# An antibody Fv against a Campylobacter cyclophilin domain protein

Target, possibly one domain of the full protein: MKIVFITQSGKVFATLNDSKISRDFYSLLPLKIELKDYAGAEKYAKLARPLDIRDEPSTDGKKGDISYFAPWGNFVIYYKNQPFYEGIIRLGRFDGDFNAVINSKNVEIKVVK

Starting Fv: VH: EVQLQQSGAELVKPGASVKLSCTASGFNFYIETIHWVKQRPEQGLEWIGRILPFLRSVKYDPKFQGKATITADTSSNSAYLQLSSLTSEDTAVYYCSRRAYGSGSDYWGQGTLVTVSA VL: DIQMTQSPSSLSASLGGKVTITCKASQDINKNLAWYQHKPGKGPRLLIHYASTLAPGIPSRFSGSGSGRDYSFSISNLEPEDIATYYCLQSLLLSTFGGGTKLEIK

Predicted structure:
């Protein structure tokens, strides 16, 4: 499933996994979100509702990952590698350079048809 | 101020069971991971398992499956470790610990001594 | 499950010296490794997480490195308070401590 981030600096494309949680996230689009920084490694935003996390494995956070942190209800973008932690669930990844997203405070996320 | 207050020392007989408690304050117990660790003087540290109350997720080291049962009660902000079919190998200090997301910080309870003696 | 082989099991060193401790994982743990200090009568103390990142309040004379299966931990400018047992802990999916290294200072 292809999505796009609309920023002041341009469009940035990403690909979501073919998983139940990724389809649940996809169903929320379009979204307008304010990205906050965590630990100098992540951009995050709280989602308006929890995602369906049934049967989803926990992962680490790799640079370029688009993830969900279930305990906080957060949409997460990793721009530095972070260790494994229970409750991190990968949704997808950016297709290439995503600096325009991590350098933006506000982004809009849309489906790509 | 994060605090993990563990229950008092236990003296128990072989073959019995014991249930240890770890009561949390100063953080959101429901969404934080609690770990249990066994410490024997000459054997070092062994990870027993973890619980994340939010997910109702419990994971164990394979060595402790069947020996240990980890539970949580969110109404009392407490995690529990139950040890069954006690032997002399279960004599140890048992720690609970909290590990925050973002991994720069953890906190340990004071430990609970369990002594298994005939 | 993942085994951790920690070496050496004990060390003796002089004040102001440097020591190095290693841990080898049975498989790639992708830097999901921490180093702990443990002193009698106290709970373990986190020194280093994610292979090389100092925990808050830990002096820079403690250091860690490594990737894949192979990890190292060093203490430089040894001080008397460094007398302790040191453990690596892998935390990829589950967790496993290394066997520990007792450090004595002569």
């Amino acid at each position: 499933m292809k999505i796009v981030f609309i920023t002041q600096s341009g469009k940035v494309f990403a690909t979501l996994n073919d998983s139940k949680i990724s389809r649940d996230f996809y169903s929320l689009l379009p979204l307008k979100i304010e990205l906050k920084d965590y630990a100098g490694a992540e951009k995050y935003a709280k989602l308006a509702r929890p995602l369906d996390i049934r049967d989803e494995p926990s992962t680490d956070g790799k640079k370029g990952d688009i993830s969900y942190f279930a305990p906080w209800g957060n949409f997460v973008i990793y721009y530095k590698n972070q260790p494994f932690y229970e409750g991190i669930i990968r949704l997808g990844r950016f297709d290439g350079d995503f600096n325009a997203v991590i350098n933006s405070k506000n982004v809009e996320i849309k489906v790509v048809k | 101020e994060v605090q993990l207050q563990q229950s008092g020392a236990e003296l128990v007989k072989p073959g019995a069971s014991v249930k240890l408690s770890c009561t949390a304050s100063g953080f959101n117990f429901y969404i934080e991971t609690i770990h249990w660790v066994k410490q024997r003087p000459e054997q070092g540290l062994e990870w027993i398992g973890r619980i994340l109350p939010f997910l109702r997720s419990v994971k164990y080291d394979p060595k402790f499956q069947g020996k240990a049962t980890i539970t949580a009660d969110t109404s009392s902000n407490s995690a529990y470790l139950q040890l069954s079919s006690l032997t002399s190998e279960d004599t140890a200090v048992y720690y609970c610990s909290r590990r925050a997301y973002g991994s720069g910080s953890d906190y340990w309870g004071q430990g609970t001594l369990v002594t298994v003696s005939a | 499950d993942i085994q951790m082989t920690q070496s050496p099991s004990s060390l003796s060193a002089s004040l102001g010296g440097k020591v190095t401790i290693t841990c080898k994982a049975s498989q790639d743990i992708n830097k999901n490794l921490a180093w702990y200090q443990h002193k009698p009568g106290k709970g373990p103390r986190l020194l280093i997480h994610y292979a090389s990142t100092l925990a808050p309040g830990i002096p820079s004379r403690f250091s860690g490195s490594g990737s894949g299966r192979d990890y190292s931990f060093s203490i430089s400018n040894l001080e008397p308070e460094d007398i302790a047992t040191y453990y690596c802990l892998q935390s990829l999916l589950l967790s496993t401590f290394g066997g520990g290294t007792k450090l004595e200072i002569k």

The site on this cyclophilin domain protein combines a loop running from Asn81 to Gly87, a helical stretch of Ala70, Pro71 and Trp72, and strand residues including Tyr38, Glu42, Phe69 and Tyr78. Aromatic and proline rings offer nonpolar surface, while Glu42, Asp60 and Glu86 offer acidic groups.

Antibody residues are marked heavy or light and numbered sequentially along each chain; unmarked residues belong to the target. Each variant is built on, and compared with, the best design so far, called the template. All structures and binding effects here come from computation rather than experiment.

## The light chain at Asp60 and Pro83

Light N30Y, in CDR-L1, is predicted to impair binding severely. The asparagine hydrogen-bonds to target Asp60, whereas the tyrosine variant cannot be placed reliably on the target. A short amide probably suits this spacing better than a long aromatic side chain.

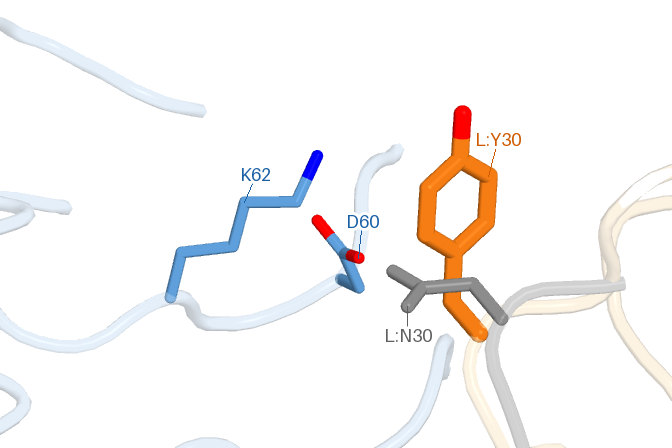
Light N30Y laid onto the template's pose near target Asp60 and Lys62, with the old side chain gray, the new one orange and target residues blue. These views use one predicted model apiece and draw its polar contacts as dashes; the text counts only contacts that most of the models share.

Light Y50T, in CDR-L2, is computed to be highly unfavorable. The tyrosine lies against target Asn81, Gln82 and Pro83; with threonine, the binding geometry becomes uncertain. A small branched side chain presumably cannot cover this stretch of loop.

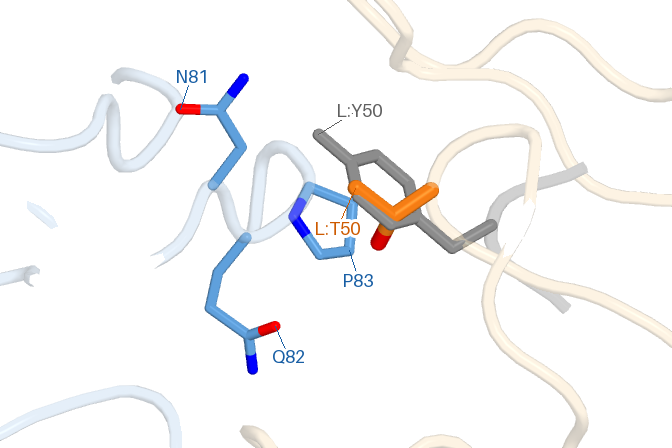
Light Y50T beside target Asn81, Gln82 and Pro83.

## Around Phe84, Tyr85 and Glu86

With heavy E32D and heavy L55V together, the modelled interaction gets much weaker. In the template, heavy Glu32 grazes target Tyr85, and heavy Leu55 of CDR-H2 rests against Glu86. Both replacements shorten a side chain while keeping its character, so reach may matter, but no dependable complex emerges and their effects cannot be separated.

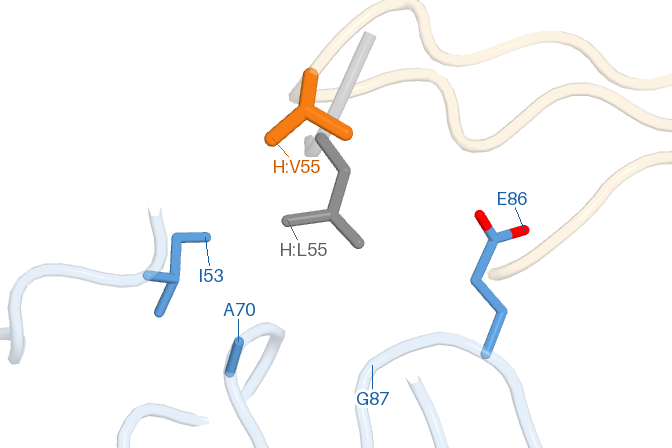
Heavy L55V on the template's pose, with target Ile53, Ala70, Glu86 and Gly87.

Heavy L52D with light L93R is predicted to be very damaging. The leucines contact target Glu86 and Phe84, respectively, and the variant has no well-defined fit. Either replacement could be responsible: aspartate would put like charge beside Glu86, and arginine would bring charge into a nonpolar contact.

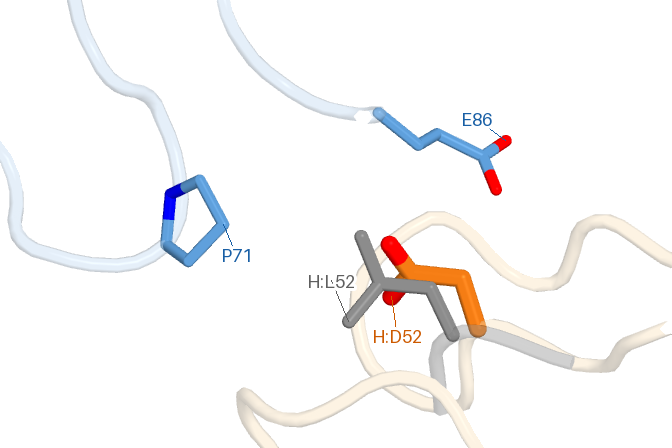
Heavy L52D on the template's pose, with target Pro71 and Glu86.

Light S52D with light S91D is predicted to improve binding, and the pair enters the template. Light position 52 has no persistent target contact before or after, and light position 91 only brushes Phe84 in either form. Elsewhere, heavy Ile31 gains packing against Trp72. The local contacts do not explain the benefit, and neither aspartate can be credited alone.

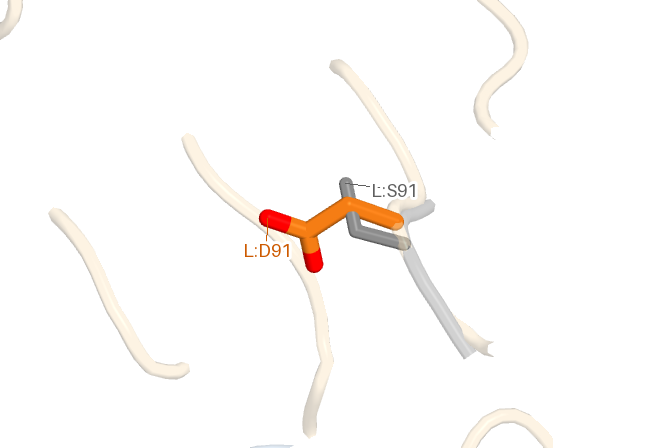
Light S91D, with no target residue close enough to draw.

Light D91P with light L92F, both in CDR-L3, is computed to be unfavorable. Proline, like the aspartate, just reaches target Phe84, while phenylalanine turns the leucine's glancing contact with that ring into packing. Light Asn32 also gains a hydrogen bond to Asp60, and light Leu93 meets Glu86. These additions do not account for the loss; proline may constrain the loop unhelpfully, but its effect is not isolated.

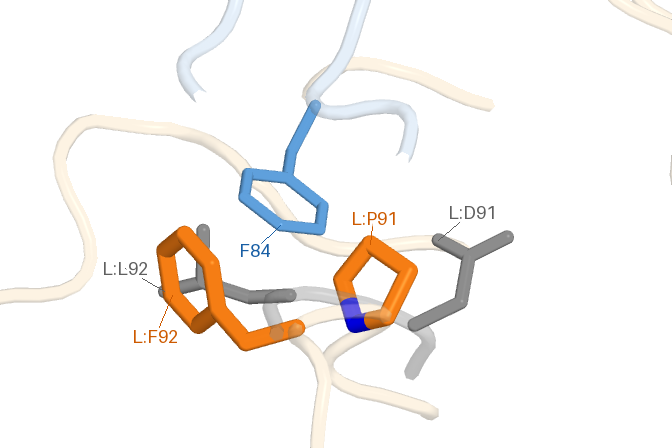
Light L92F and light D91P beside target Phe84.

Heavy S57K, in CDR-H2, makes the modelled interaction weaker. Serine's hydrogen bond to target Glu86 gives way to lysine packing and a salt bridge. Heavy Leu55 shifts from Glu86 to Ile53, heavy Thr33 settles against Tyr85, and heavy Ile31 loses its packing with Trp72. Since heavy Arg50 already pairs with Glu86, another positive charge may add too little to repay this rearrangement.

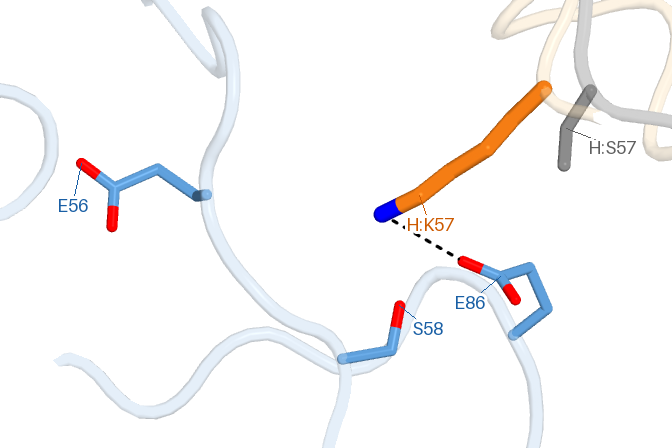
Heavy S57K with target Glu56, Ser58 and Glu86.

## CDR-L2 and CDR-H2 at the target's prolines

Light Y50H is predicted to be strongly damaging. The template's tyrosine covers target Asn81 through Pro83, but histidine leaves the complex poorly defined. Together with the threonine result, this suggests that the loop needs the broad face of tyrosine, for which a smaller, more polar ring is no substitute.

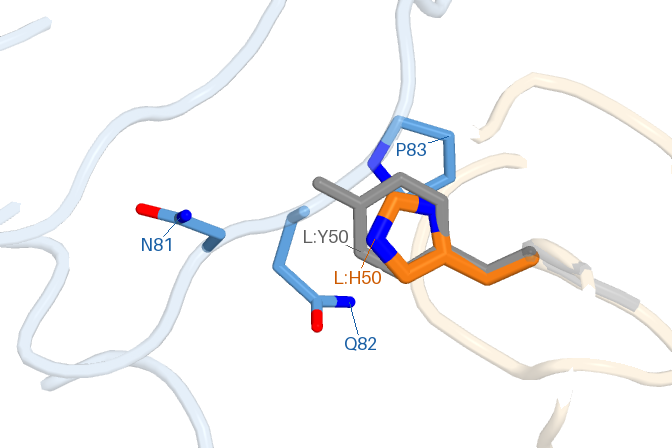
Light Y50H on the template's pose, with target Asn81, Gln82 and Pro83.

Combining heavy L52Y with light L92V greatly weakens the modelled interaction. Heavy Leu52 sits against target Glu86 and light Leu92 skims Phe84; the new contacts cannot be assigned reliably. Tyrosine may crowd the interface, although both replacements tried at heavy position 52 come with a second change.

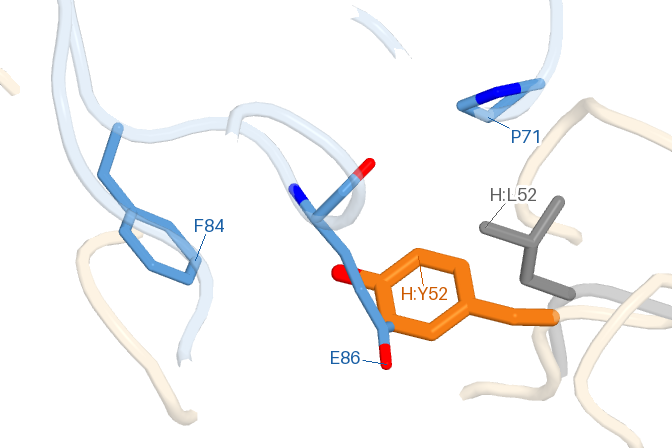
Heavy L52Y on the template's pose, with target Pro71, Phe84 and Glu86.

Heavy F54V with light Y50R is computed to be very unfavorable. The pair removes the phenylalanine over target Ala70 and Pro71 and the tyrosine over Asn81 through Pro83, and no trustworthy arrangement remains. Aromatic faces generally pack well against proline. Losing the tyrosine could suffice, given its other replacements, so the valine's share is unknown.

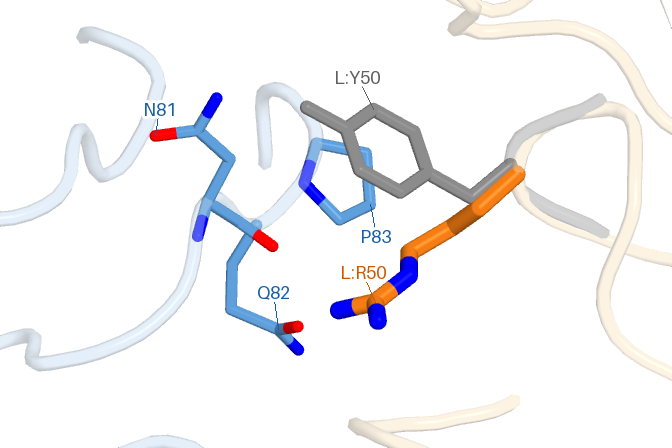
Light Y50R on the template's pose, with target Asn81, Gln82 and Pro83.

Heavy V58I is predicted to be advantageous and is carried forward. Neither side chain at this CDR-H2 position makes lasting contact with the target, yet light Leu92 now packs against Phe84. The extra carbon may adjust packing within the antibody, though the contacts do not show how.

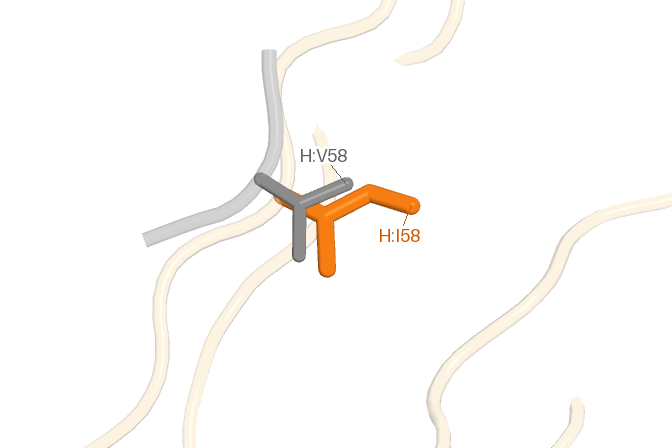
Heavy V58I, with no target residue close enough to draw.

## CDR-H1 and CDR-L1

Heavy T33W with light N32V is predicted to impair binding greatly. The threonine lightly touches target Tyr85, and the asparagine hydrogen-bonds to the backbone of Phe84. The variant's placement is uncertain. A valine side chain cannot form that bond and tryptophan may be too bulky, so either could contribute.

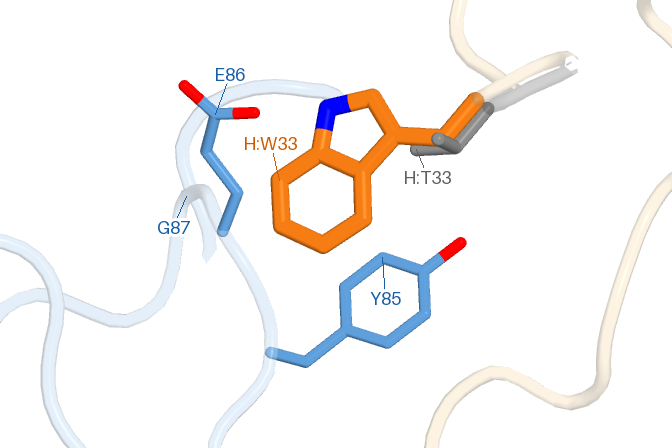
Heavy T33W on the template's pose, with target Tyr85, Glu86 and Gly87.

With heavy F29I, the modelled interaction gets stronger, and this variant becomes the template. The position has no steady contact with the target in either form. Nearby, however, heavy Ile31 gains a backbone hydrogen bond to Trp72, and heavy Leu52 gains packing against Pro71. The smaller hydrophobic side chain plausibly lets CDR-H1 settle better against the helical stretch.

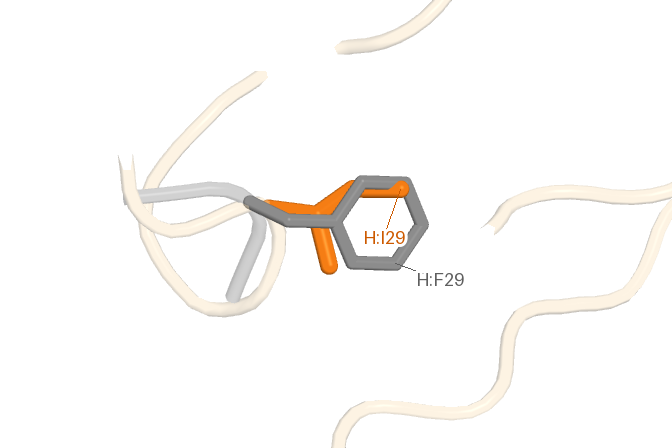
Heavy F29I, with no target residue close enough to draw.

## CDR-H3 among the target's aromatic residues

Heavy G102E is computed to be highly unfavorable. The template's glycine makes a backbone hydrogen bond to target Gln82, while glutamate yields no reliable bound structure. Such a close backbone approach may leave little room for a side chain, or require a conformation that glycine adopts most easily.

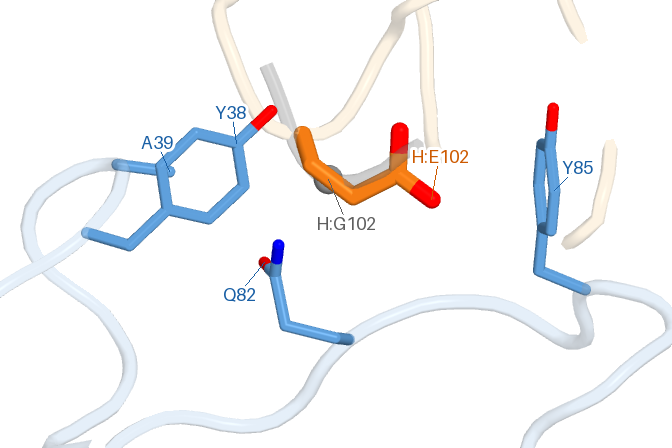
Heavy G102E on the template's pose, with target Tyr38, Ala39, Gln82 and Tyr85.

Heavy Y101W with heavy G102T is predicted to be severely damaging. Heavy Tyr101 nestles among target Tyr38, Glu42, Phe69, Trp72, Tyr85 and Ile88, with hydrogen bonds to Glu42 and Tyr78 and a backbone hydrogen bond to Tyr38. The variant's contacts are unresolved. Tryptophan is larger and lacks the hydroxyl, but replacing the glycine next to Gln82 might explain the outcome by itself.

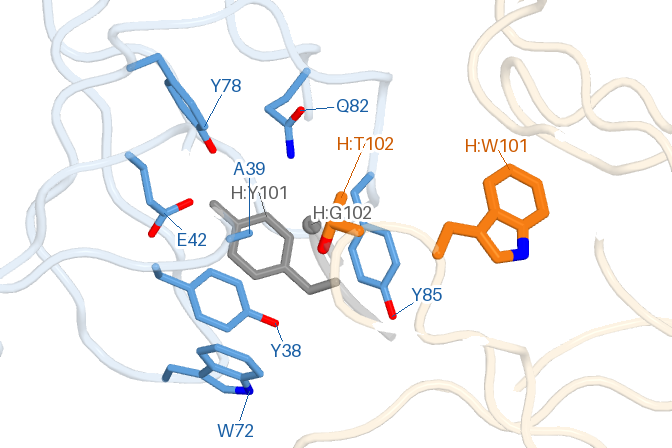
Heavy Y101W and heavy G102T on the template's pose, with target Tyr38, Ala39, Glu42, Trp72, Tyr78, Gln82 and Tyr85.

## The helical stretch from Ala70 to Trp72

Heavy F54L is predicted to be tolerated, with essentially no change, and the template keeps phenylalanine. Leucine preserves packing with target Ala70 and Pro71 and adds Ile53. Heavy Leu55 also reaches Ile53, heavy Arg50 packs against Glu86, and heavy Tyr101 gains a backbone hydrogen bond to Tyr85. In exchange, heavy Ile31 loses its packing and backbone bond with Trp72, and heavy Thr33 loses a hydrogen bond it now makes to Tyr85. Gains and losses appear to cancel.

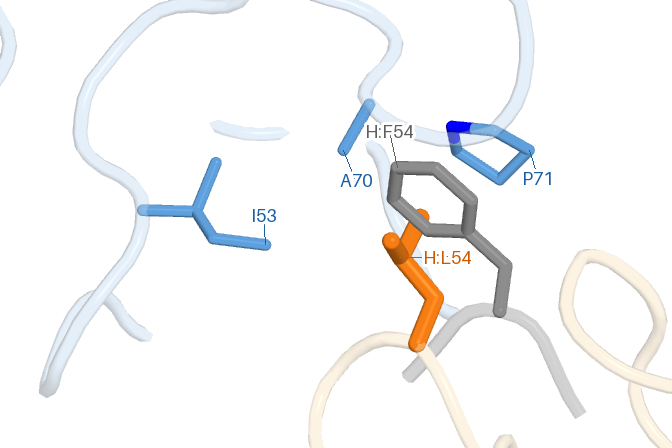
Heavy F54L with target Ile53, Ala70 and Pro71.

Heavy I31L is predicted to impair binding. Isoleucine presses against target Pro71 and Trp72 and makes a backbone hydrogen bond to the latter, whereas leucine only grazes both. Because the two are isomers, shape is the likely cause: branching next to the backbone seems to fit this surface better.

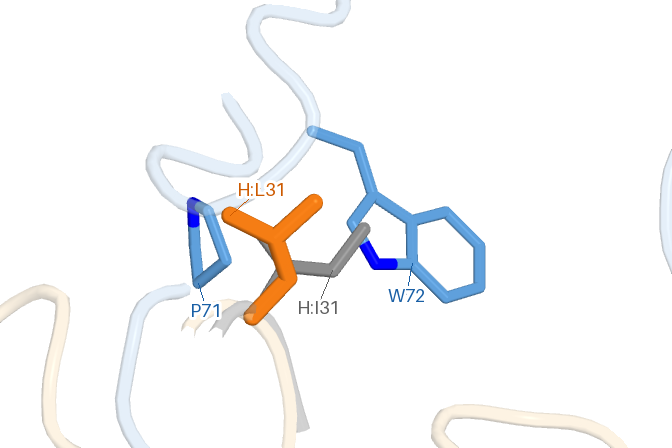
Heavy I31L with target Pro71 and Trp72.

## The interface as a whole

The best design carries light S52D, light S91D, heavy V58I and heavy F29I. Its predicted binding is much better than that of the starting Fv, and its interface is modelled with confidence.

Final Fv: VH: EVQLQQSGAELVKPGASVKLSCTASGFNIYIETIHWVKQRPEQGLEWIGRILPFLRSIKYDPKFQGKATITADTSSNSAYLQLSSLTSEDTAVYYCSRRAYGSGSDYWGQGTLVTVSA VL: DIQMTQSPSSLSASLGGKVTITCKASQDINKNLAWYQHKPGKGPRLLIHYADTLAPGIPSRFSGSGSGRDYSFSISNLEPEDIATYYCLQDLLLSTFGGGTKLEIK

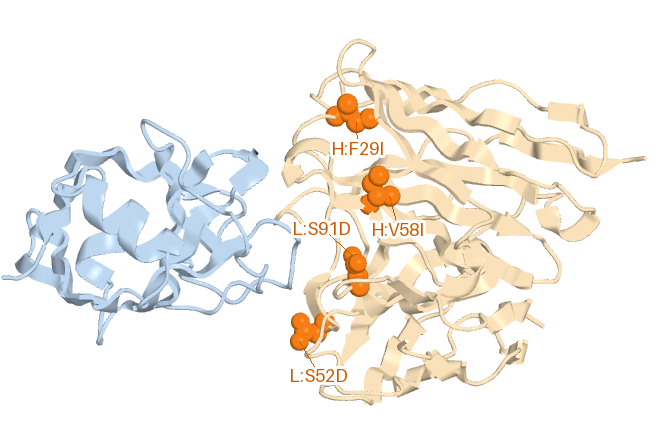
The final complex, with the target pale blue, the antibody pale orange and side chains that differ from the start as orange spheres.

The predictions favor keeping heavy Tyr101 in the target's aromatic pocket, where it supplies both a ring and a hydroxyl, with glycine at heavy position 102. Along the target loop they favor the broad ring of light Tyr50 over Pro83, and at Asp60 the short amide of light Asn30. The helical stretch suits beta-branched heavy Ile31 and a sizeable hydrophobe, phenylalanine or leucine, at heavy position 54.

At Glu86, the favored arrangement combines a salt bridge from heavy Arg50, a small hydrogen-bonding heavy Ser57, and packing from heavy Leu52 and Leu55. Phe84 is met by light Asn32, Leu92 and Leu93. The evidence for these leucines, light Asn32 and heavy Tyr101 comes from contacts and paired replacements, and that for heavy Arg50 from contacts alone.

The predictions disfavor shrinking light Tyr50, enlarging light Asn30 or heavy Gly102, and adding lysine at heavy position 57, even though it forms a salt bridge. They favor preserving the direct contacts while adjusting residues that scarcely meet the target, here with isoleucines at heavy positions 29 and 58 and the aspartate pair at light positions 52 and 91.